Q: The target is a serine/threonine protein kinase from Burkholderiaceae: MSDNIVWVADVEATLEEAPRLAHRGFSWLVQEAIAQTVPGHGTSAYDVPVYRPGINAAAWSVQVCDDLRQCGVEVRVGRTVFYSCPGPISVRCRHCGTTHDQDVPWGNAVSAWYDNEADDSLTCPTCSRRERVIDWTFLELDWAFGNLGFGFHNWSIADRLSEELGQVLGHRMKIAYQHY

The starting binder is a nanobody, numbered sequentially along its chain: AVQLQASGGGFVQPGGSLRLSCAASGFTFSSYLMGWFRQAPGKEREFVSAIRGSDGLTYYADSVKGRFTISRDNSKNTVYLQMNSLRAEDTATYYCAAAGDKVKIEFFGIASAYWGQGTQVTVSS

Here is the predicted structure of the unmutated complex.
């Protein structure tokens, strides 16, 4: 069985504030009847419940979920790279727009970010500018780096869901797509 | 050209043993995190084991810890996986992979630059 997860990642939450913001965000999802507090049958890679969609889920979706047993939302609290799609992976410099793959050590930089190391930057071989890995664009679908994410399983959420969730948290949100 | 050639798969009864090999060429072997993934039909590819080039540190998935042993021979550009006490759930195609030496184990796979073709391991009574 293949699963698709749309991650709505909070790219500003610190690790310390993430549990409180997770509670606030999930409470809003339940208040709007987007989600229930009842776990479904979904499986989380992070060993947390995957909660069932609420009665208003369709109003917040591009397409209605076809198999309710497979649809749900999980909340990930913890330093996380929300990556998408199987390889090959390439990265685009934000300054010159040039795409790179094995000519930059992006895997090492991702690892440095994950470990909260002081230097998680990449130098662009084309324009020589240096930027943190989180400020490069991953292709074909961008990645998100953060301490808090809301993962919507097999659920084509509407753009306004991520926008309103960002307003509830007071933070910038980033979408990452994950396919198993 | 970079190549990873996995071999050593086969049919074995539960409780048996196999030794997989992955011969590498086309890159500086000692500067890479090397390891193994497996994929059973209808399941996602999962991490099995890895060994870091710079310090020899080893990593194992919980499901194989204590039963599998990874090692490397830099003079032969080869990584090995000794699989003991095999179980039916170990049945899968086993793939060798290589990533930059500083890649964290959490990202080994998605950040792997090179993959082998795989070798089949079948554990059946």
């Amino acid at each position: 069985m293949s699963d698709n997860i749309v991650w709505v990642a909070d790219v500003e939450a610190t690790l310390e504030e993430a549990p409180r913001l997770a509670h606030r965000g999930f409470s809003w999802l339940v208040q709007e009847a987007i989600a229930q507090t009842v776990p479904g049958h979904g499986t989380s890679a992070y060993d947390v419940p995957v909660y069932r969609p609420g009665i208003n889920a369709a109003a917040w979706s591009v397409q209605v979920c076809d198999d309710l047993r497979q649809c749900g939302v999980e909340v990930r609290v913890g330093r996380t790279v929300f990556y998408s799609c199987p390889g090959p992976i390439s990265v685009r410099c934000r300054h010159c727009g040039t795409t790179h793959d094995q000519d930059v050590p992006w895997g090492n930089a991702v690892s440095a970010w994950y470990d909260n190391e002081a230097d998680d930057s990449l130098t662009c071989p084309t324009c020589s500018r240096r930027e943190r890995v989180i400020d490069w664009t991953f292709l074909e679908l961008d990645w998100a780096f953060g301490n808090l994410g809301f993962g919507f399983h097999n659920w084509s959420i509407a753009d306004r869901l991520s926008e309103e969730l960002g307003q509830v948290l007071g933070h910038r949100m980033k979408i990452a797509y994950q396919h198993y | 050209a970079v190549q990873l050639q996995a071999s050593g798969g086969g049919f074995v009864q539960p409780g048996g043993s196999l030794r997989l090999s992955c011969a590498a060429s086309g890159f500086t072997f000692s500067s890479y995190l090397m390891g193994w993934f497996r994929q059973a039909p209808g399941k996602e590819r999962e991490f099995v084991s890895a060994i870091r080039g710079s310090d020899g540190l080893t990593y194992y998935a919980d499901s194989v810890k204590g039963r599998f042993t990874i090692s490397r021979d830099n003079s032969k550009n080869t990584v090995y996986l000794q699989m003991n006490s095999l179980r039916a759930e170990d049945t899968a195609t086993y793939y060798c992979a290589a990533a930059g030496d500083k890649v964290k184990i959490e990202f080994f796979g998605i950040a792997s630059a090179y993959w082998g073709q795989g070798t089949q391991v079948t554990v059946s009574s």

How does it sit on the target?

A: It has no reliably predicted placement. All structures and binding effects here are computed, and none of these nanobodies has been made or assayed. Each trial alters the best design so far, called the parent sequence.

Q: The first trial changes the binder's CDR3 loop: glutamine in place of Lys102, histidine in place of Lys104 and tryptophan in place of Ile110. What happens?

A: The modelled interface deteriorates. The loop loses positive charge and gains bulk, but neither version settles on the target, so contacts cannot explain the result.

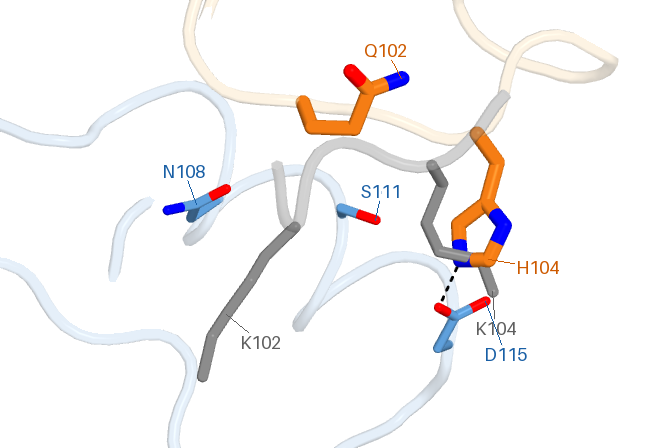
Binder Gln102 and His104 with target Asn108, Ser111 and Asp115; old side chains are gray, new ones orange and target residues blue. Dashes in these pictures mark polar contacts in a single prediction; the description keeps to bonds found in a majority of the models.

Q: What about tyrosine in place of Val103, arginine in place of Lys104 and tryptophan in place of Phe107?

A: These are predicted to weaken binding. All three side chains grow, but the placement stays uncertain and no single replacement can be blamed.

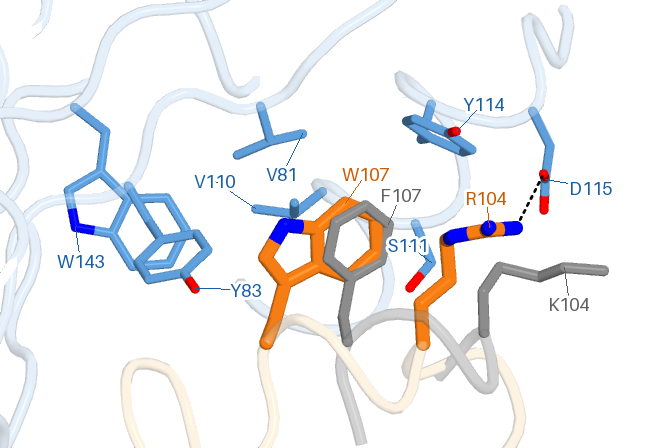
Binder replacements Trp107 and Arg104 with target residues including Val81, Val110, Ser111, Tyr114 and Asp115.

Q: And tryptophan in place of Phe107 alone?

A: Again the modelled interface deteriorates. The larger ring may be harder to accommodate, though there is no dependable pose to show why. The starting design remains the parent sequence.

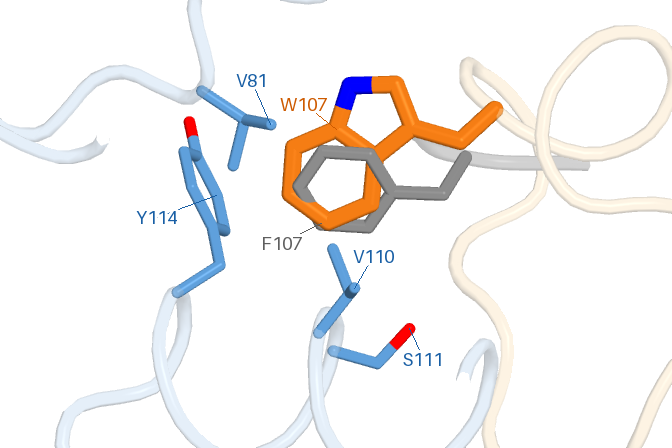
Tryptophan in place of binder Phe107, with target Val81, Val110, Ser111 and Tyr114.

Q: What does phenylalanine in place of Gly109, also in CDR3, do?

A: The modelled interface improves, and the replacement is kept. The nanobody now takes a defined position, with Phe109 against Pro86 in a target loop. Aromatic rings pair well with proline, and losing a flexible glycine may also steady CDR3.

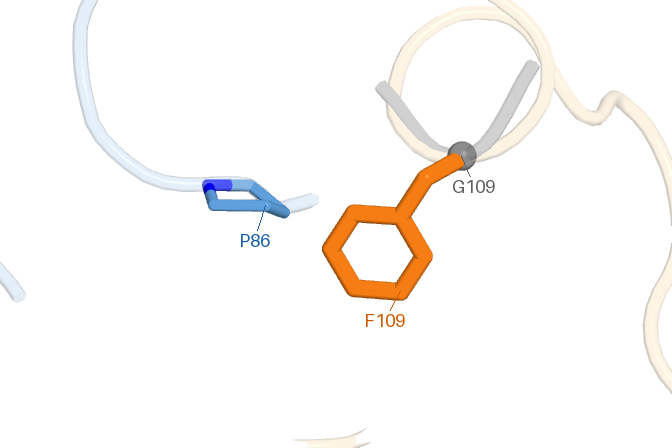
Phenylalanine in place of binder Gly109, with target Pro86.

Q: On that parent sequence, how does asparagine in place of Ala113 fare?

A: It is predicted to weaken binding greatly. This CDR3 alanine rests against target Gln102, and with the larger, polar asparagine the nanobody loses its defined position.

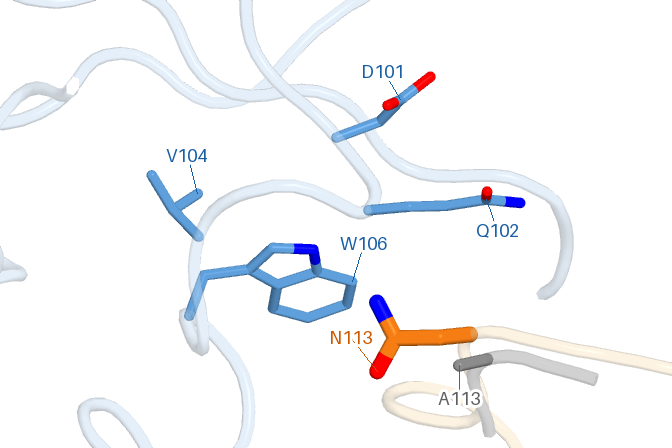
Asparagine in place of binder Ala113, with target Asp101, Gln102, Val104 and Trp106.

Q: What follows from lysine in place of Asp101 and methionine in place of Ile110?

A: The modelled interface deteriorates sharply, leaving no trustworthy pose. In the parent sequence, binder Asp101 only grazes target Asn108, while Ile110 nestles among target Tyr83, Pro86, Ile89 and Trp143. Flexible methionine may fill that hydrophobic patch less well, but the charge reversal could also be responsible.

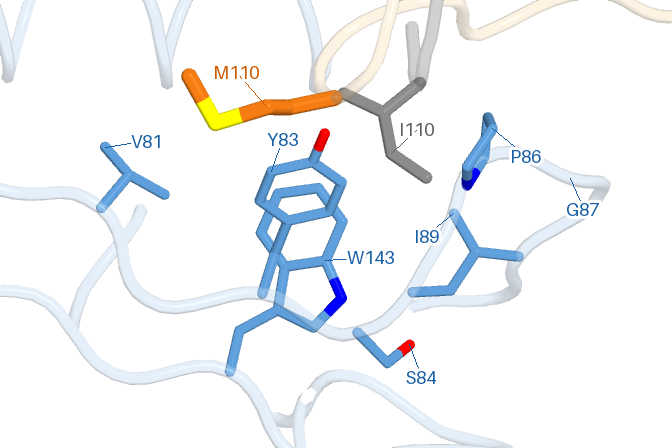
Methionine in place of binder Ile110, with target residues including Tyr83, Pro86, Ile89 and Trp143.

Q: And lysine in place of Gly100?

A: This alone is predicted to weaken binding severely. The glycine, early in CDR3, just brushes target Asn108, and with lysine the placement becomes uncertain. The loop may lack room for a long side chain, or need glycine's backbone freedom.

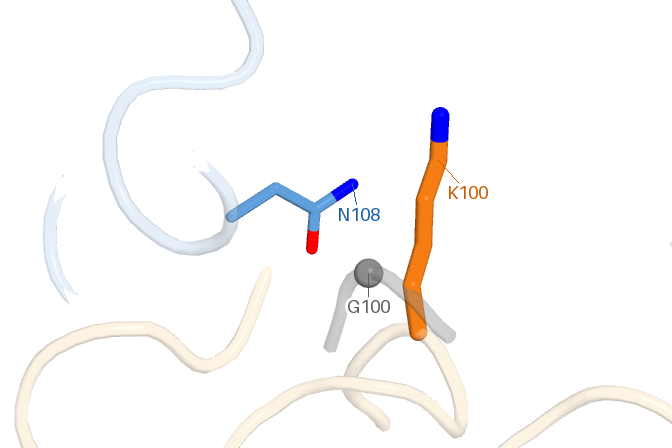
Lysine in place of binder Gly100, with target Asn108.

Q: Suppose leucine in place of Phe29, in CDR1, accompanies asparagine in place of Ala113?

A: The modelled interface deteriorates greatly. Phe29 has no lasting contact with the target, and the pose dissolves just as it does with asparagine alone, so leucine offers no rescue.

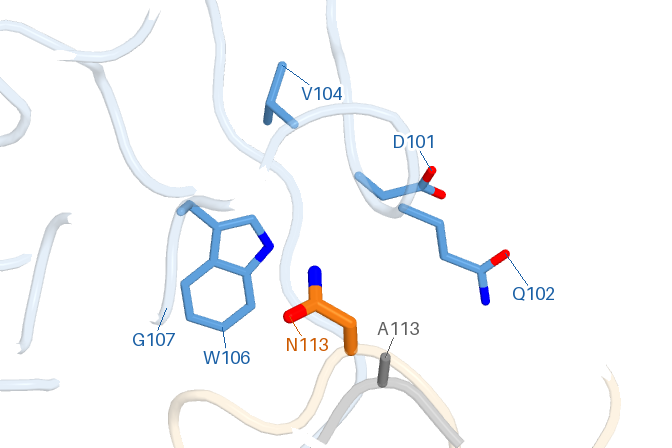
Asparagine in place of binder Ala113, with target Asp101, Gln102, Val104, Trp106 and Gly107.

Q: What about tyrosine in place of both Ala111 and Ala113?

A: The pair is predicted to weaken binding by a wide margin. The alanines lie against target Trp106 and Gln102 respectively, and with tyrosines no clear placement survives. Probably at least one site is too tight for a ring.

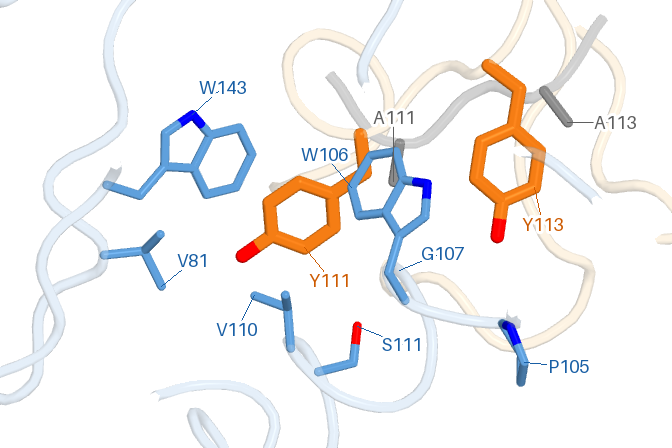
Binder replacements Tyr111 and Tyr113 with target residues including Pro105, Trp106, Gly107 and Trp143.

Q: How does isoleucine in place of Glu106 do, together with asparagine in place of Ala113?

A: The modelled interface improves greatly, and both enter the parent sequence. Glu106 only skims target Tyr83 and Tyr114, whereas Ile106 presses against that Tyr114, in a helix. A nonpolar side chain plausibly suits this aromatic surface better than a carboxylate that prefers water. Asn113 touches target Gln102 more lightly than alanine does, and since it fares badly alone, the comparison points to isoleucine as the source of the gain.

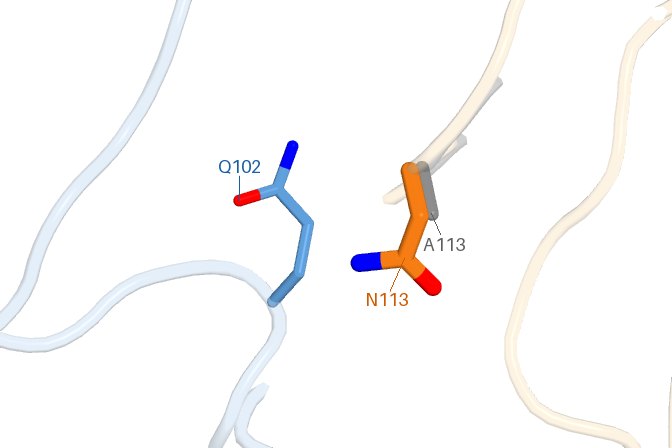
Asparagine in place of binder Ala113, with target Gln102.

Q: What comes of asparagine in place of Gly100, leucine in place of Ala111 and histidine in place of the binder's Tyr114?

A: The modelled interface deteriorates steeply, and the pose is no longer dependable. The original residues meet target Asn108 (faintly), Trp106 and Gln102 respectively. Crowding at the two small positions is plausible, but the effects cannot be separated.

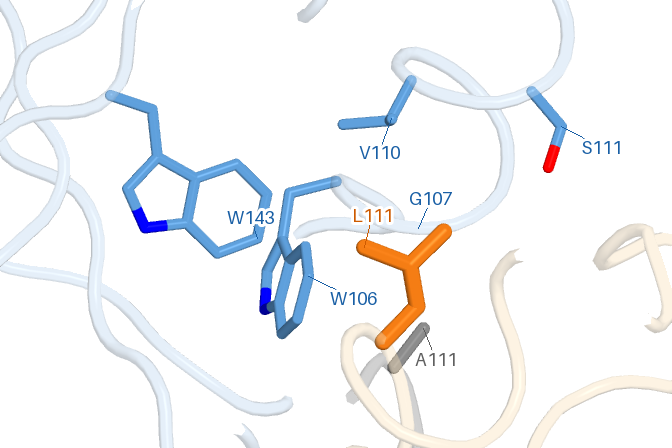
Leucine in place of binder Ala111, with target Trp106, Gly107, Val110, Ser111 and Trp143.

Q: And proline in place of Lys102 with tyrosine in place of Phe107?

A: They are predicted to weaken binding. Lys102 lies against target Asn108 and makes a backbone hydrogen bond to it; proline does neither. Phe107 contacts target Val81, Val110, Ser111 and Tyr114, while tyrosine gives up both valines and hydrogen-bonds to target Asp115. The nanobody shifts, bringing its Phe37 onto target Pro86 and its Glu44 onto target His179 and Tyr180. Binder Val103 and Lys104 lose their backbone hydrogen bonds to the helix, and the new contacts apparently do not compensate.

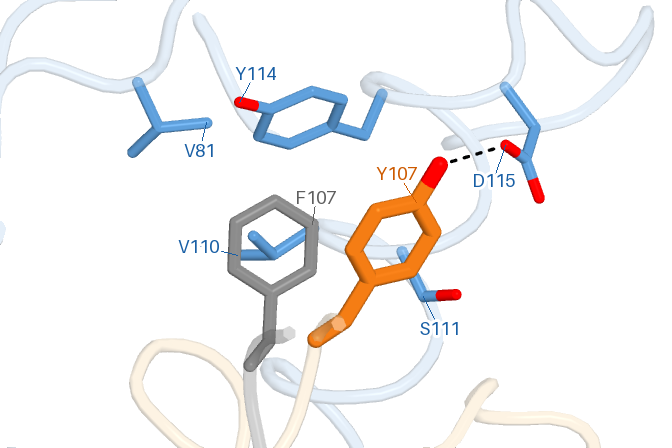
Tyrosine in place of binder Phe107, with target Val81, Val110, Ser111, Tyr114 and Asp115.

Q: What about leucine in place of Phe29 and lysine in place of Tyr32 in CDR1, plus asparagine in place of Asp55 in CDR2?

A: Together they are predicted to strengthen binding, and all three are carried forward. None of these positions touches the target consistently, before or after, so the contacts leave the gain unexplained.

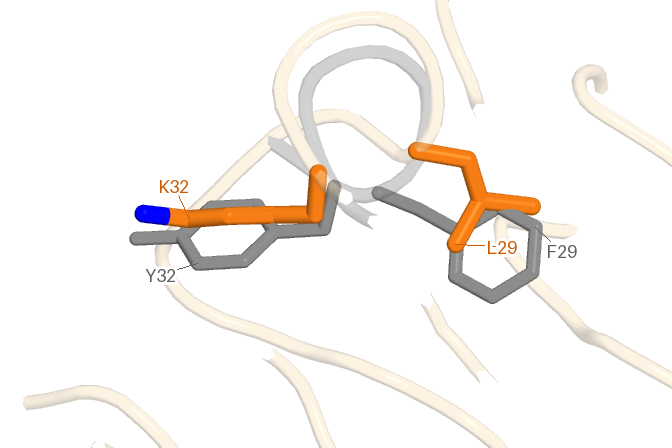
Binder replacements Leu29 and Lys32, with no target residue near enough to draw.

Q: Back in CDR3, how do arginine in place of Lys104 and serine in place of Ala111 fare?

A: The modelled interface deteriorates, although the contacts look alike. Arginine keeps lysine's salt bridge to target Asp115, its backbone hydrogen bond to Ser111 and its packing along that helix. Serine still meets target Trp106. This trial cannot tell which replacement is costly.

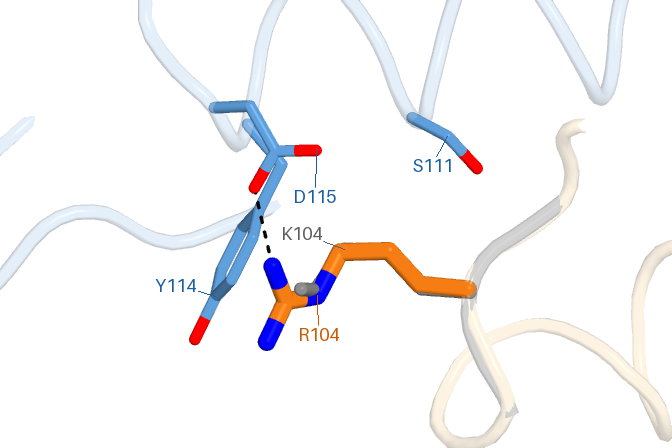
Arginine in place of binder Lys104, with target Ser111, Tyr114 and Asp115.

Q: What happens with threonine in place of Ser31, asparagine in place of Lys104 and serine in place of Ile110?

A: That set is predicted to weaken binding. Asn104 trades the salt bridge with target Asp115 for a hydrogen bond and loses contact with target Tyr114. Ser110 merely skirts the patch of target Tyr83, Ile89 and Trp143 that isoleucine covers. Either loss could matter, even though binder Phe107 gains contact with Tyr83. Position 31, in CDR1, makes no regular contact either way.

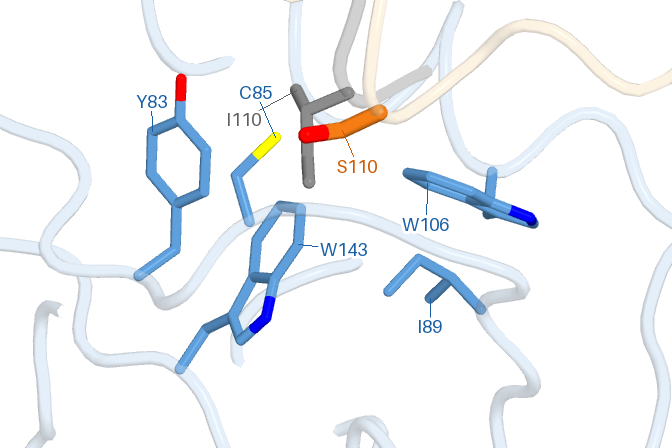
Serine in place of binder Ile110, with target Tyr83, Cys85, Ile89, Trp106 and Trp143.

Q: And serine in place of Ala111 by itself?

A: The modelled interface deteriorates. Contact with target Trp106 persists, but binder Asn113 loses the backbone hydrogen bond to target Gln102 that it makes in the current parent sequence. A hydroxyl may sit poorly against the tryptophan and nudge the loop. Serine could therefore also account for the earlier result with Arg104.

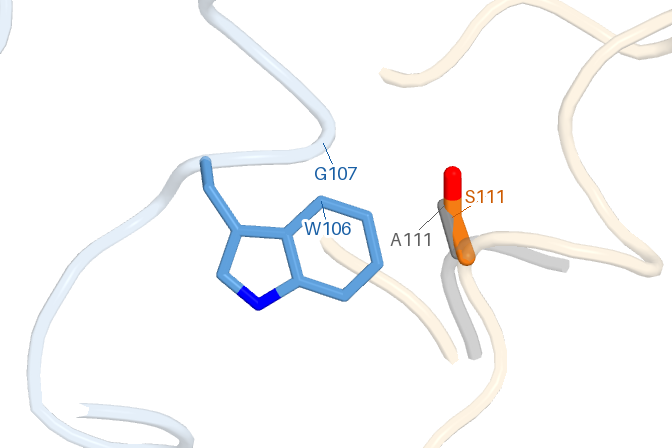
Serine in place of binder Ala111, with target Trp106 and Gly107.

Q: What of serine in place of Gly100, tryptophan in place of Phe107 and phenylalanine in place of the binder's Tyr114?

A: They are predicted to weaken binding drastically, with no reliable placement left. The replacements add bulk near target Asn108, enlarge the ring lying on the target's helix and remove a hydroxyl from the residue meeting target Gln102. Any of these might contribute.

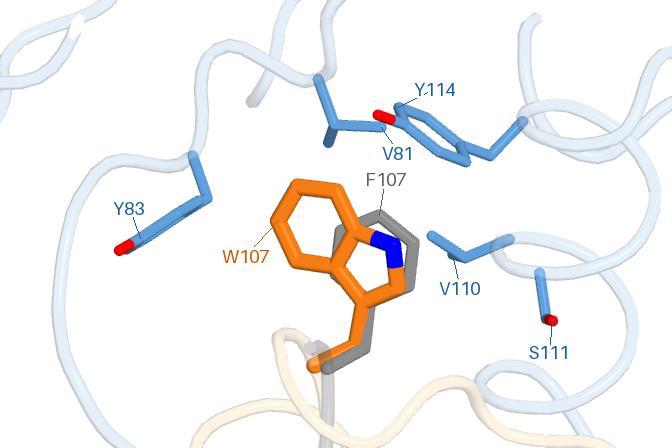
Tryptophan in place of binder Phe107, with target Val81, Tyr83, Val110, Ser111 and Tyr114.

Q: How about glutamine in place of Val103 and valine in place of Phe107?

A: The modelled interface deteriorates greatly. Gln103 still meets target Gly107 but loses the backbone hydrogen bond to Asn108. Val107 retains target Val110 and Tyr114 without reaching Val81 or Ser111, perhaps because it is too short. The nanobody moves, separating its Lys102 from target Asn108 and its Ile110 from target Ile89. In exchange, binder Glu44 meets target His179 and Tyr180, and Ile110 forms a backbone hydrogen bond with target Gly87, which seems a poor trade.

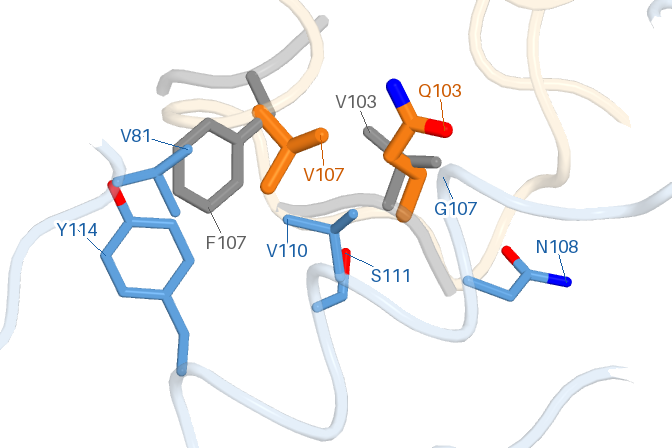
Binder replacements Val107 and Gln103 with target Val81, Gly107, Asn108, Val110, Ser111 and Tyr114.

Q: Which design comes out best overall?

A: The predictions favor this sequence: AVQLQASGGGFVQPGGSLRLSCAASGFTLSSKLMGWFRQAPGKEREFVSAIRGSNGLTYYADSVKGRFTISRDNSKNTVYLQMNSLRAEDTATYYCAAAGDKVKIIFFFIASNYWGQGTQVTVSS

It carries Leu29, Lys32, Asn55, Ile106, Phe109 and Asn113. Relative to the start, the modelled interface improves greatly and is now confidently placed.

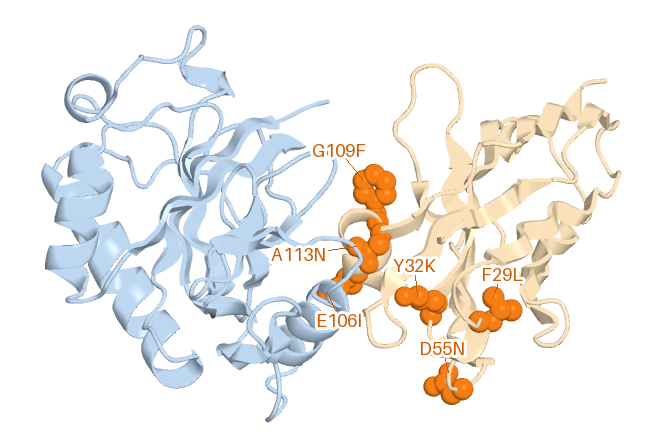
The whole final complex, with the target pale blue, the binder pale orange and side chains that differ from the start as orange spheres.

Q: What does this target want from a binder?

A: The predictions favor a CDR3 that lies along the target's helix from Trp106 to Asp115. Binder Lys102 and Val103 make backbone hydrogen bonds to target Asn108, while Lys104 makes one to Ser111 and pairs its positive charge with Asp115. Farther along the loop, binder Asn113 and Tyr114 hold target Gln102.

They also favor nonpolar side chains of fitting size: isoleucine at 106 against target Tyr114, phenylalanine at 107 spanning target Val81 and the helix, isoleucine at 110 among target Tyr83, Ile89 and Trp143, and alanine at 111 against target Trp106. Phenylalanine is preferred to glycine at 109, although its contact with target Pro86 is not among those of the final interface.

The clearest things to avoid are lysine at 100, tryptophan at 107 and serine at 111, each unfavorable alone, as is Asn113 without Ile106. Proline at 102, tyrosine or valine at 107, an uncharged residue at 104 and a polar one at 110 also look unfavorable, though that evidence comes only from combined replacements.